# Interface replacements in an antibody Fv against a Vibrio HTH domain protein

The target is a DNA-binding helix-turn-helix (HTH) domain-containing protein from Vibrio, and the sequence used may represent a single domain. Its binding site is a largely helical surface that mixes hydrophobic and acidic side chains, bordered by loops and the C-terminal tail.

Target sequence: MSEAMLIDKQHLITTLKRQLEPTRTERHATPDVSWVVPMVRDVLLEEIMAHARGNQLKAARQLGINRGTLRNYLTQFDEVRYR

Starting Fv: VH: EVQLVESGGGLVQPGGSLRLSCAASGFTIGFDRLNWVRQAPGKGLEWVGEIGAEFNNYTTHYAESVKGRFTISRDDSKNSLYLQMNSLKTEDTAVYYCARLRFPSYDGGGYGPGFDPWGQGTTVTVSS VL: DIVMTQTPLSLSVTPGQPASISCKSSQSLINRYRSSDLNWVLQKPGQSPQRLIYEASNRFSGVPDRFSGSGSGTDFTLKISRVEAEDVGVYYCMQLLSPTTFGQGTKLEIK

Modelled complex:
Amino acid sequence: MSEAMLIDKQHLITTLKRQLEPTRTERHATPDVSWVVPMVRDVLLEEIMAHARGNQLKAARQLGINRGTLRNYLTQFDEVRYR
Amino acid sequence: EVQLVESGGGLVQPGGSLRLSCAASGFTIGFDRLNWVRQAPGKGLEWVGEIGAEFNNYTTHYAESVKGRFTISRDDSKNSLYLQMNSLKTEDTAVYYCARLRFPSYDGGGYGPGFDPWGQGTTVTVSS
Amino acid sequence: DIVMTQTPLSLSVTPGQPASISCKSSQSLINRYRSSDLNWVLQKPGQSPQRLIYEASNRFSGVPDRFSGSGSGTDFTLKISRVEAEDVGVYYCMQLLSPTTFGQGTKLEIK
């Protein structure tokens, strides 16, 4: 399996912790991370959908979610564009 | 190189019909949302409509000014986008551009949500 | 529909001087990522439009760093720090919600 080094959990954790340490040098920092979850989810959704070539069942499997959950995410994604 | 090329423009009388094509090269339209934008002589840009990809069920949306008269379609196997224009009016006179809204929208570098590429445009003249 | 209003509609600039273009939207353009869905587009004479800025302030790849965008929500500004001859054309702001709408355009000329 040639993909063992593609996802480095410790690197992701370290990166997230660095972004959330604003008080080390800025005492009045008020980090706004309300964008993080929706953006990371949607970027991941886009990348996995492209990898699966639009096959929703394959994409759902790769994301570790059921197809109904994936469809809900895709609907929410489109609703942001069209309200 | 990534390109969109429109064709099918011409002179047509009011009430007539015309079909525009937009051929993609250098990329596969696949999952992209595809758009038509027009520009009347001496005027600004006006969005005409869009069509989604297969996973969007090829859903279309139109500007109110063209709704019911224009139909957008795509043929992914031919890497092409189409605009069927019926019941043409003089105010439909414009250069018609096709444009891609890329999916994925972000590439992790210098790319995000926006129209790229744009085609070179094809001219439609509706006149008596 | 979201109305996009640009000012000025025409701008004449001495080469090497800065330029500034304003765009206001009739509704907030803030998306769920807390970014504004606002693009800037340039149409050079005789050419099709080309991308410049996404999400109000991010330059697309290949766009010179003399272009900068700012603003959030409803008020946006495009600045060119030192105008060059190749910058001549019409600048449009556009928003990406359906239906997509454009500002009226700002024609930039060199005097």

All structures and effects on binding are computed rather than measured, and they may be mistaken. Numbering is sequential along each chain, with binder residues marked heavy or light. Each trial modifies, and is compared with, the best design so far, called the baseline.

## Trial 1: heavy R102A

Heavy R102A weakens predicted binding and is not kept. This CDR-H3 arginine has no stable target contact in the starting design, and the variant cannot be placed reliably, so contacts do not explain the loss.

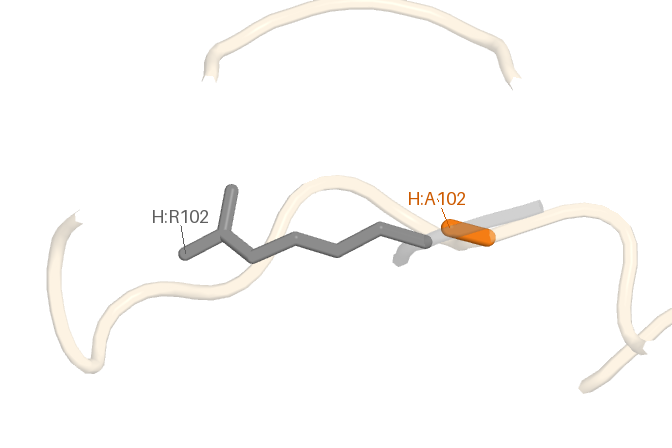
Heavy R102A, with the old side chain gray and the new one orange; target residues, blue in other close-ups, are too distant to appear. In every panel, a dashed line is a polar contact in that particular model; some don't hold up in repeat predictions, and the text doesn't count them.

## Trial 2: heavy D32R/light R32K

With heavy D32R/light R32K, predicted binding is stronger, and the pair enters the baseline. In CDR-H1, an unengaged aspartate becomes an arginine that forms a salt bridge with target E46. In CDR-L1, lysine keeps the bridge to target D42 but gives up target Q76 and F77. The pose shifts, and heavy E54 engages target Q56 and R71. Better charge matching is a plausible cause, though neither replacement is tested alone.

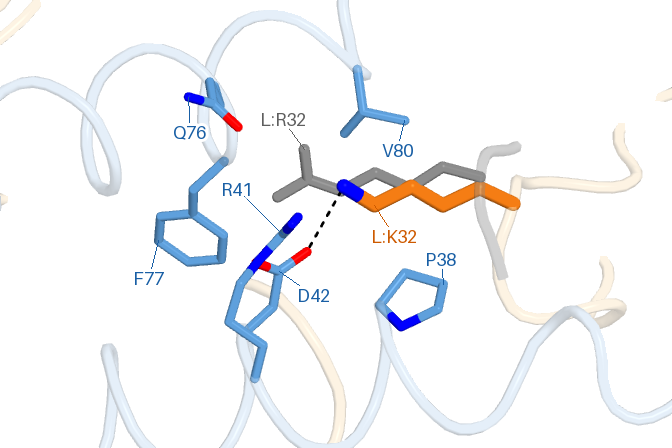
Light R32K with target P38, R41, D42, Q76, F77 and V80.

## Trial 3: light K32R/R34G

Light K32R/R34G makes predicted binding much weaker, so the baseline stands. Glycine removes a CDR-L1 side chain that contacts target D32, S34 and W35, and may loosen the loop. The modelled complex is too uncertain to show what the restored arginine does.

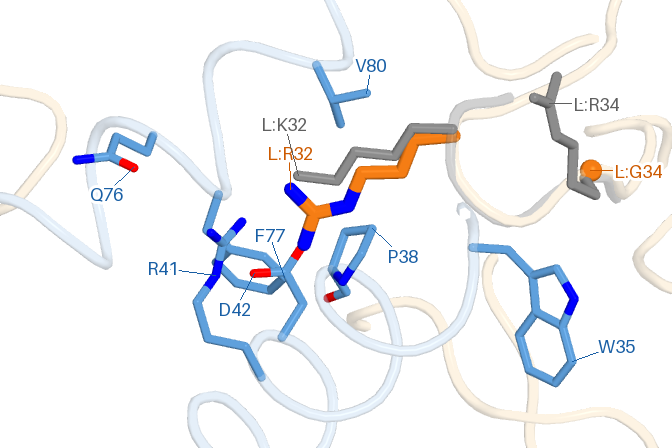
Light K32R/R34G, superposed on the earlier pose, near target W35, P38, D42 and F77.

## Trial 4: heavy R32D/F55L

Predicted binding is weaker for heavy R32D/F55L, which is discarded. Aspartate forfeits the salt bridge to target E46. In CDR-H2, phenylalanine lies against target L74, T75 and D78, whereas the smaller leucine meets target M49 and L74 in a shifted pose. Either change could be responsible.

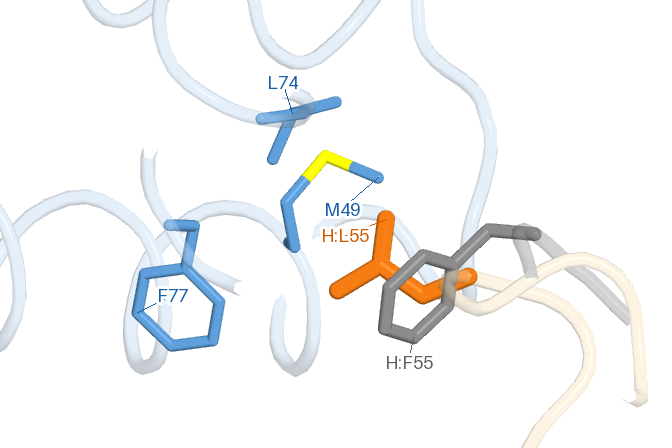
Heavy F55L with target M49, L74 and F77, the old binder superposed on the new pose.

## Trial 5: heavy P113W

Heavy P113W strengthens predicted binding and is carried forward. The CDR-H3 proline makes no lasting contact, while tryptophan reaches target F77 and V80. Heavy F103 also gains packing against target D42, V43 and E46. The large ring probably helps by covering hydrophobic surface beyond the reach of proline.

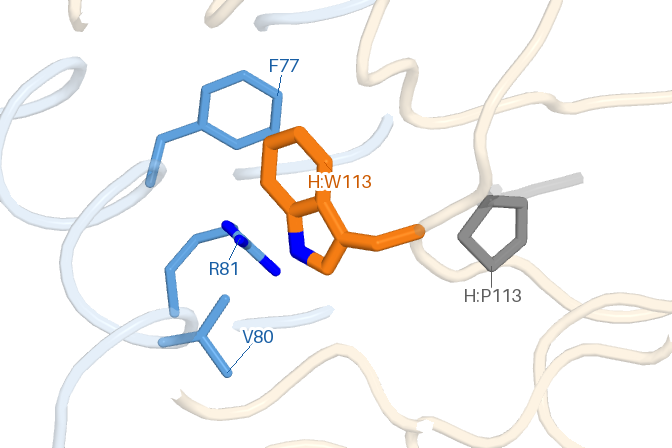
Heavy P113W with target F77, V80 and R81.

## Trial 6: heavy F55R/light K32W

The pair heavy F55R/light K32W gives much weaker predicted binding and is dropped. The arginine gains a salt bridge to target D78 but loses packing against target T75. The tryptophan lies against target P38, V80 and R83, without the lysine's bonds to target D42 and the Q76 backbone. Heavy E54 also disengages, so the lost polar contacts may outweigh the new ones.

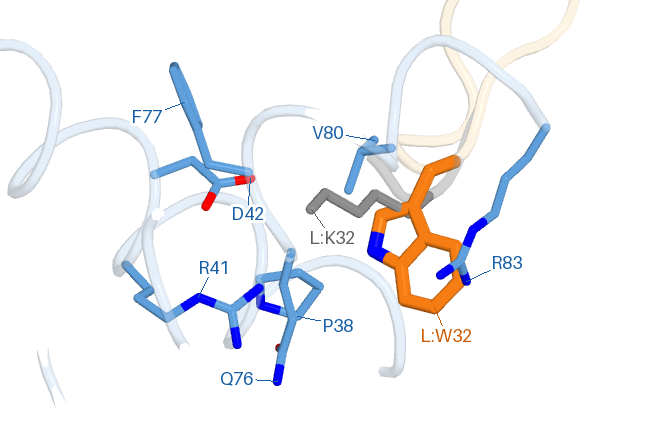
Light K32W with target P38, D42, Q76, V80 and R83.

## Trial 7: heavy T28W/R32N

Predicted binding becomes much weaker with heavy T28W/R32N, leaving the baseline unchanged. In CDR-H1, tryptophan rests on target R53 and G54 but lacks the threonine's hydrogen bond to the target R53 backbone. Neutral asparagine cannot replace the salt bridge to target E46, and heavy E54 loses its partners. Added bulk apparently does not compensate.

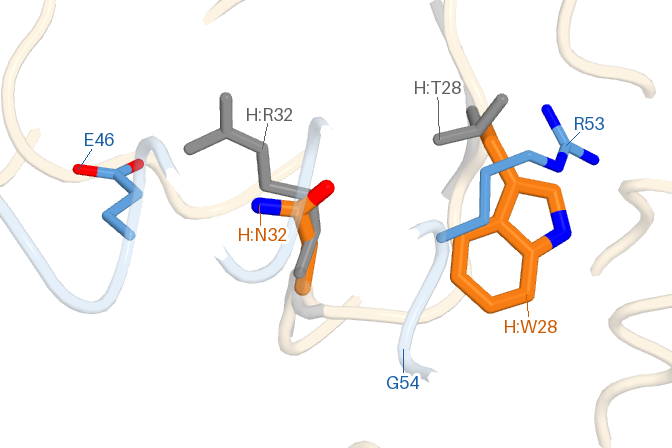
Heavy T28W/R32N with target E46, R53 and G54, the old binder superposed on the new pose.

## Trial 8: heavy R32W/E54Y

Heavy R32W/E54Y greatly weakens predicted binding and is not retained. Aromatic rings displace the arginine paired with target E46 and the CDR-H2 glutamate bonded to target Q56 and R71. No dependable pose emerges, so the cost of removing these charges is inferred from the old contacts.

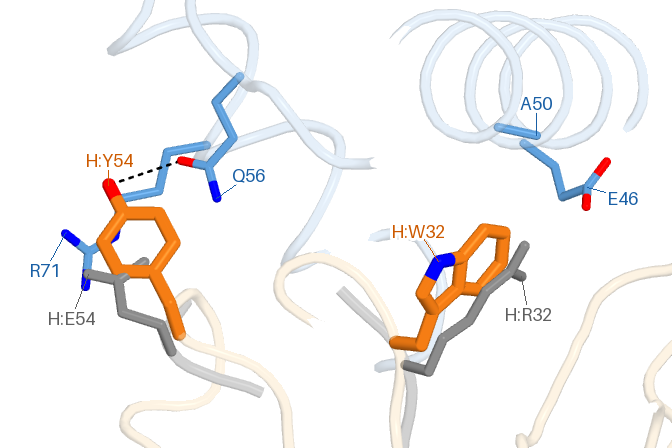
Heavy R32W/E54Y with target E46, A50, Q56 and R71.

## Trial 9: heavy F31V/light S98E

For heavy F31V/light S98E, predicted binding is much weaker, and the baseline holds. In CDR-H1, phenylalanine spans target M49 and A50, but valine reaches only the methionine. In CDR-L3, glutamate loses the serine's contact with target Y82 and only grazes target R81 and R83. Reduced packing at both positions may contribute.

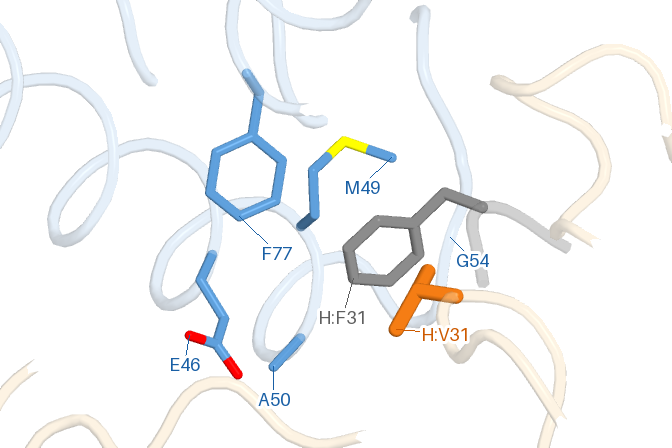
Heavy F31V with target E46, M49, A50, G54 and F77.

## Trial 10: heavy T28W/E50W

Heavy T28W/E50W yields weaker predicted binding and is set aside. Heavy W28 again lacks the hydrogen bond to the target R53 backbone. In CDR-H2, heavy E50 forms a salt bridge with target R81 and a hydrogen bond with target Y82, whereas tryptophan finds no consistent partner. Both positions give up polar bonds, a likely source of the decline.

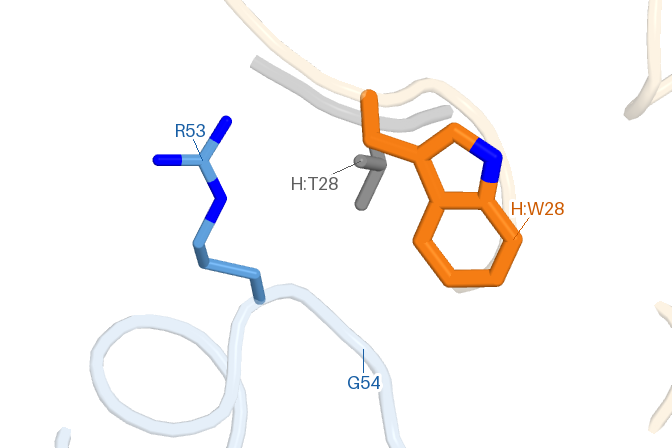
Heavy T28W with target R53 and G54.

## Trial 11: light R34G

On its own, light R34G weakens predicted binding, so the arginine stays. Glycine loses the salt bridge to target D32, the hydrogen bond to target S34 and packing against target W35. The long, charged side chain appears to secure this edge of the site.

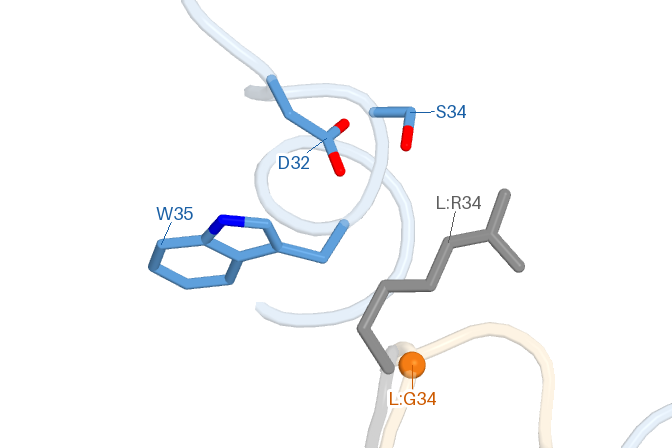
Light R34G with target D32, S34 and W35.

## Trial 12: light L97D

Predicted binding is essentially unchanged by light L97D, and the baseline keeps leucine. Both side chains touch target R83 from CDR-L3. Aspartate adds a salt bridge to it, while the backbone hydrogen bond from light S28 to the same arginine disappears. Gain and loss may cancel.

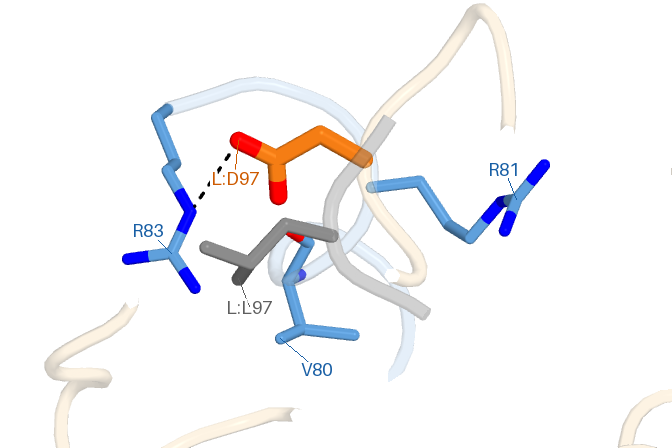
Light L97D with target V80, R81 and R83.

## Trial 13: heavy W113M

Heavy W113M leads to weaker predicted binding, and tryptophan is retained. Methionine still touches target F77 but no longer meets target V80. Together with the proline comparison, this suggests that a broad ring suits the patch better than a slender hydrophobic chain.

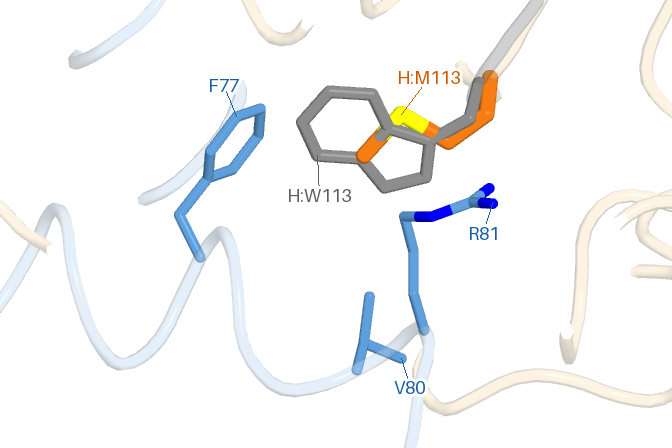
Heavy W113M with target F77, V80 and R81.

## Trial 14: heavy R32H/light I30D

With heavy R32H/light I30D, predicted binding is weaker, and neither replacement is kept. Histidine, usually neutral, offers target E46 a hydrogen bond in place of a salt bridge. The CDR-L1 aspartate loses the backbone hydrogen bond that isoleucine makes with target R83. Their separate effects are unresolved.

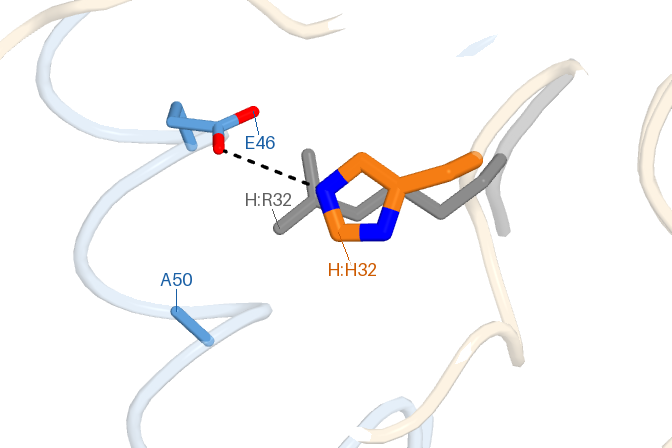
Heavy R32H with target E46 and A50.

## Trial 15: heavy G52K/D107N

Heavy G52K/D107N gives stronger predicted binding, and both replacements join the baseline. Where glycine makes no regular contact, the CDR-H2 lysine lies against target Y82 and donates hydrogen bonds to it and to the target D78 backbone. These bonds may outweigh the lost bridge between heavy E50 and target R81. Heavy position 107 in CDR-H3 remains unengaged, but removing its charge could also help against an acidic site.

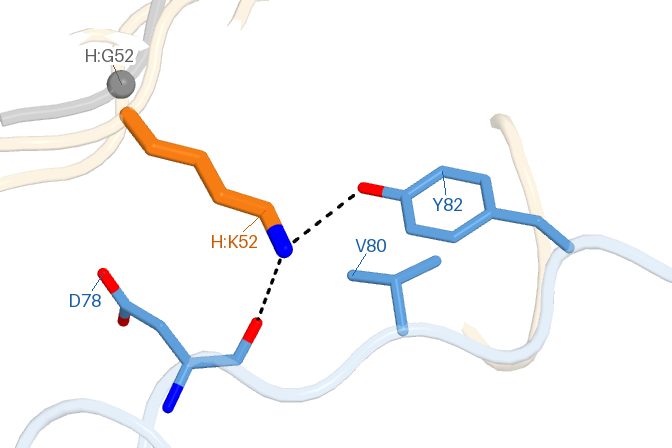
Heavy G52K with target D78, V80 and Y82.

## Trial 16: heavy F103N

Predicted binding is much weaker after heavy F103N, so phenylalanine remains. Its ring extends from CDR-H3 across target M39, D42, V43, E46 and F77, while the small, polar asparagine touches only target E46. The baseline's salt bridge between heavy R102 and target E46 also goes. The ring probably serves as a central hydrophobic anchor.

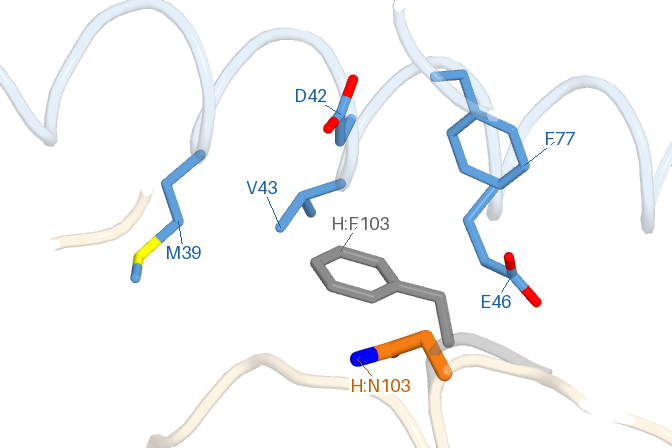
Heavy F103N with target M39, D42, V43, E46 and F77.

## Trial 17: heavy T28V/light Y33I

Heavy T28V/light Y33I sharply weakens predicted binding and is discarded. Valine touches target R53 without bonding to its backbone. In CDR-L1, isoleucine meets target P38 and V80 but loses the tyrosine's packing against target M39 and its hydrogen bond to target D42. The pose shifts, and either missing hydroxyl, or the lost ring, could matter.

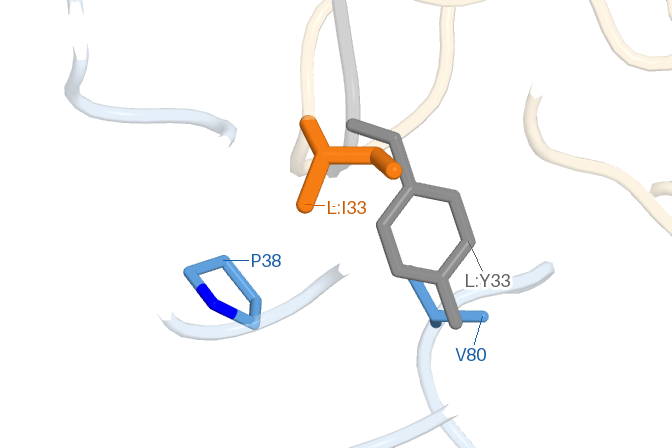
Light Y33I with target P38 and V80, the old binder superposed on the new pose.

## Final design: heavy D32R/G52K/D107N/P113W and light R32K

The best design is the baseline from trial 15. Its predicted binding is much stronger than that of the starting Fv, with moderate confidence in the modelled interface.

Final Fv: VH: EVQLVESGGGLVQPGGSLRLSCAASGFTIGFRRLNWVRQAPGKGLEWVGEIKAEFNNYTTHYAESVKGRFTISRDDSKNSLYLQMNSLKTEDTAVYYCARLRFPSYNGGGYGWGFDPWGQGTTVTVSS VL: DIVMTQTPLSLSVTPGQPASISCKSSQSLINKYRSSDLNWVLQKPGQSPQRLIYEASNRFSGVPDRFSGSGSGTDFTLKISRVEAEDVGVYYCMQLLSPTTFGQGTKLEIK

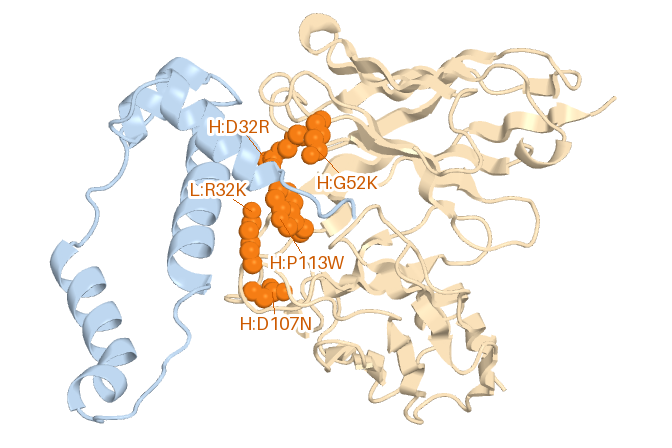
The whole final complex, with the target pale blue, the binder pale orange and side chains that differ from the start as orange spheres.

## What the target wants from a binder

The predictions favor large aromatic side chains at the hydrophobic center: heavy F103 over target M39, V43 and F77, and heavy W113 against target F77. They also favor light R34 beside target D32 and W35, and arginine over alanine at heavy position 102. Single replacements support each of these preferences.

Paired replacements suggest, less firmly, a rim of complementary charges: heavy R32 with target E46, heavy E54 with target R71 and light K32 with target D42. They also point to hydrogen bond donors at heavy T28, heavy K52 and light Y33, an acceptor at heavy E50, and aromatic packing at heavy F31 and F55. The predictions argue against shrinking the central rings, removing matched charges, or exchanging polar bonds at the rim for hydrophobic bulk.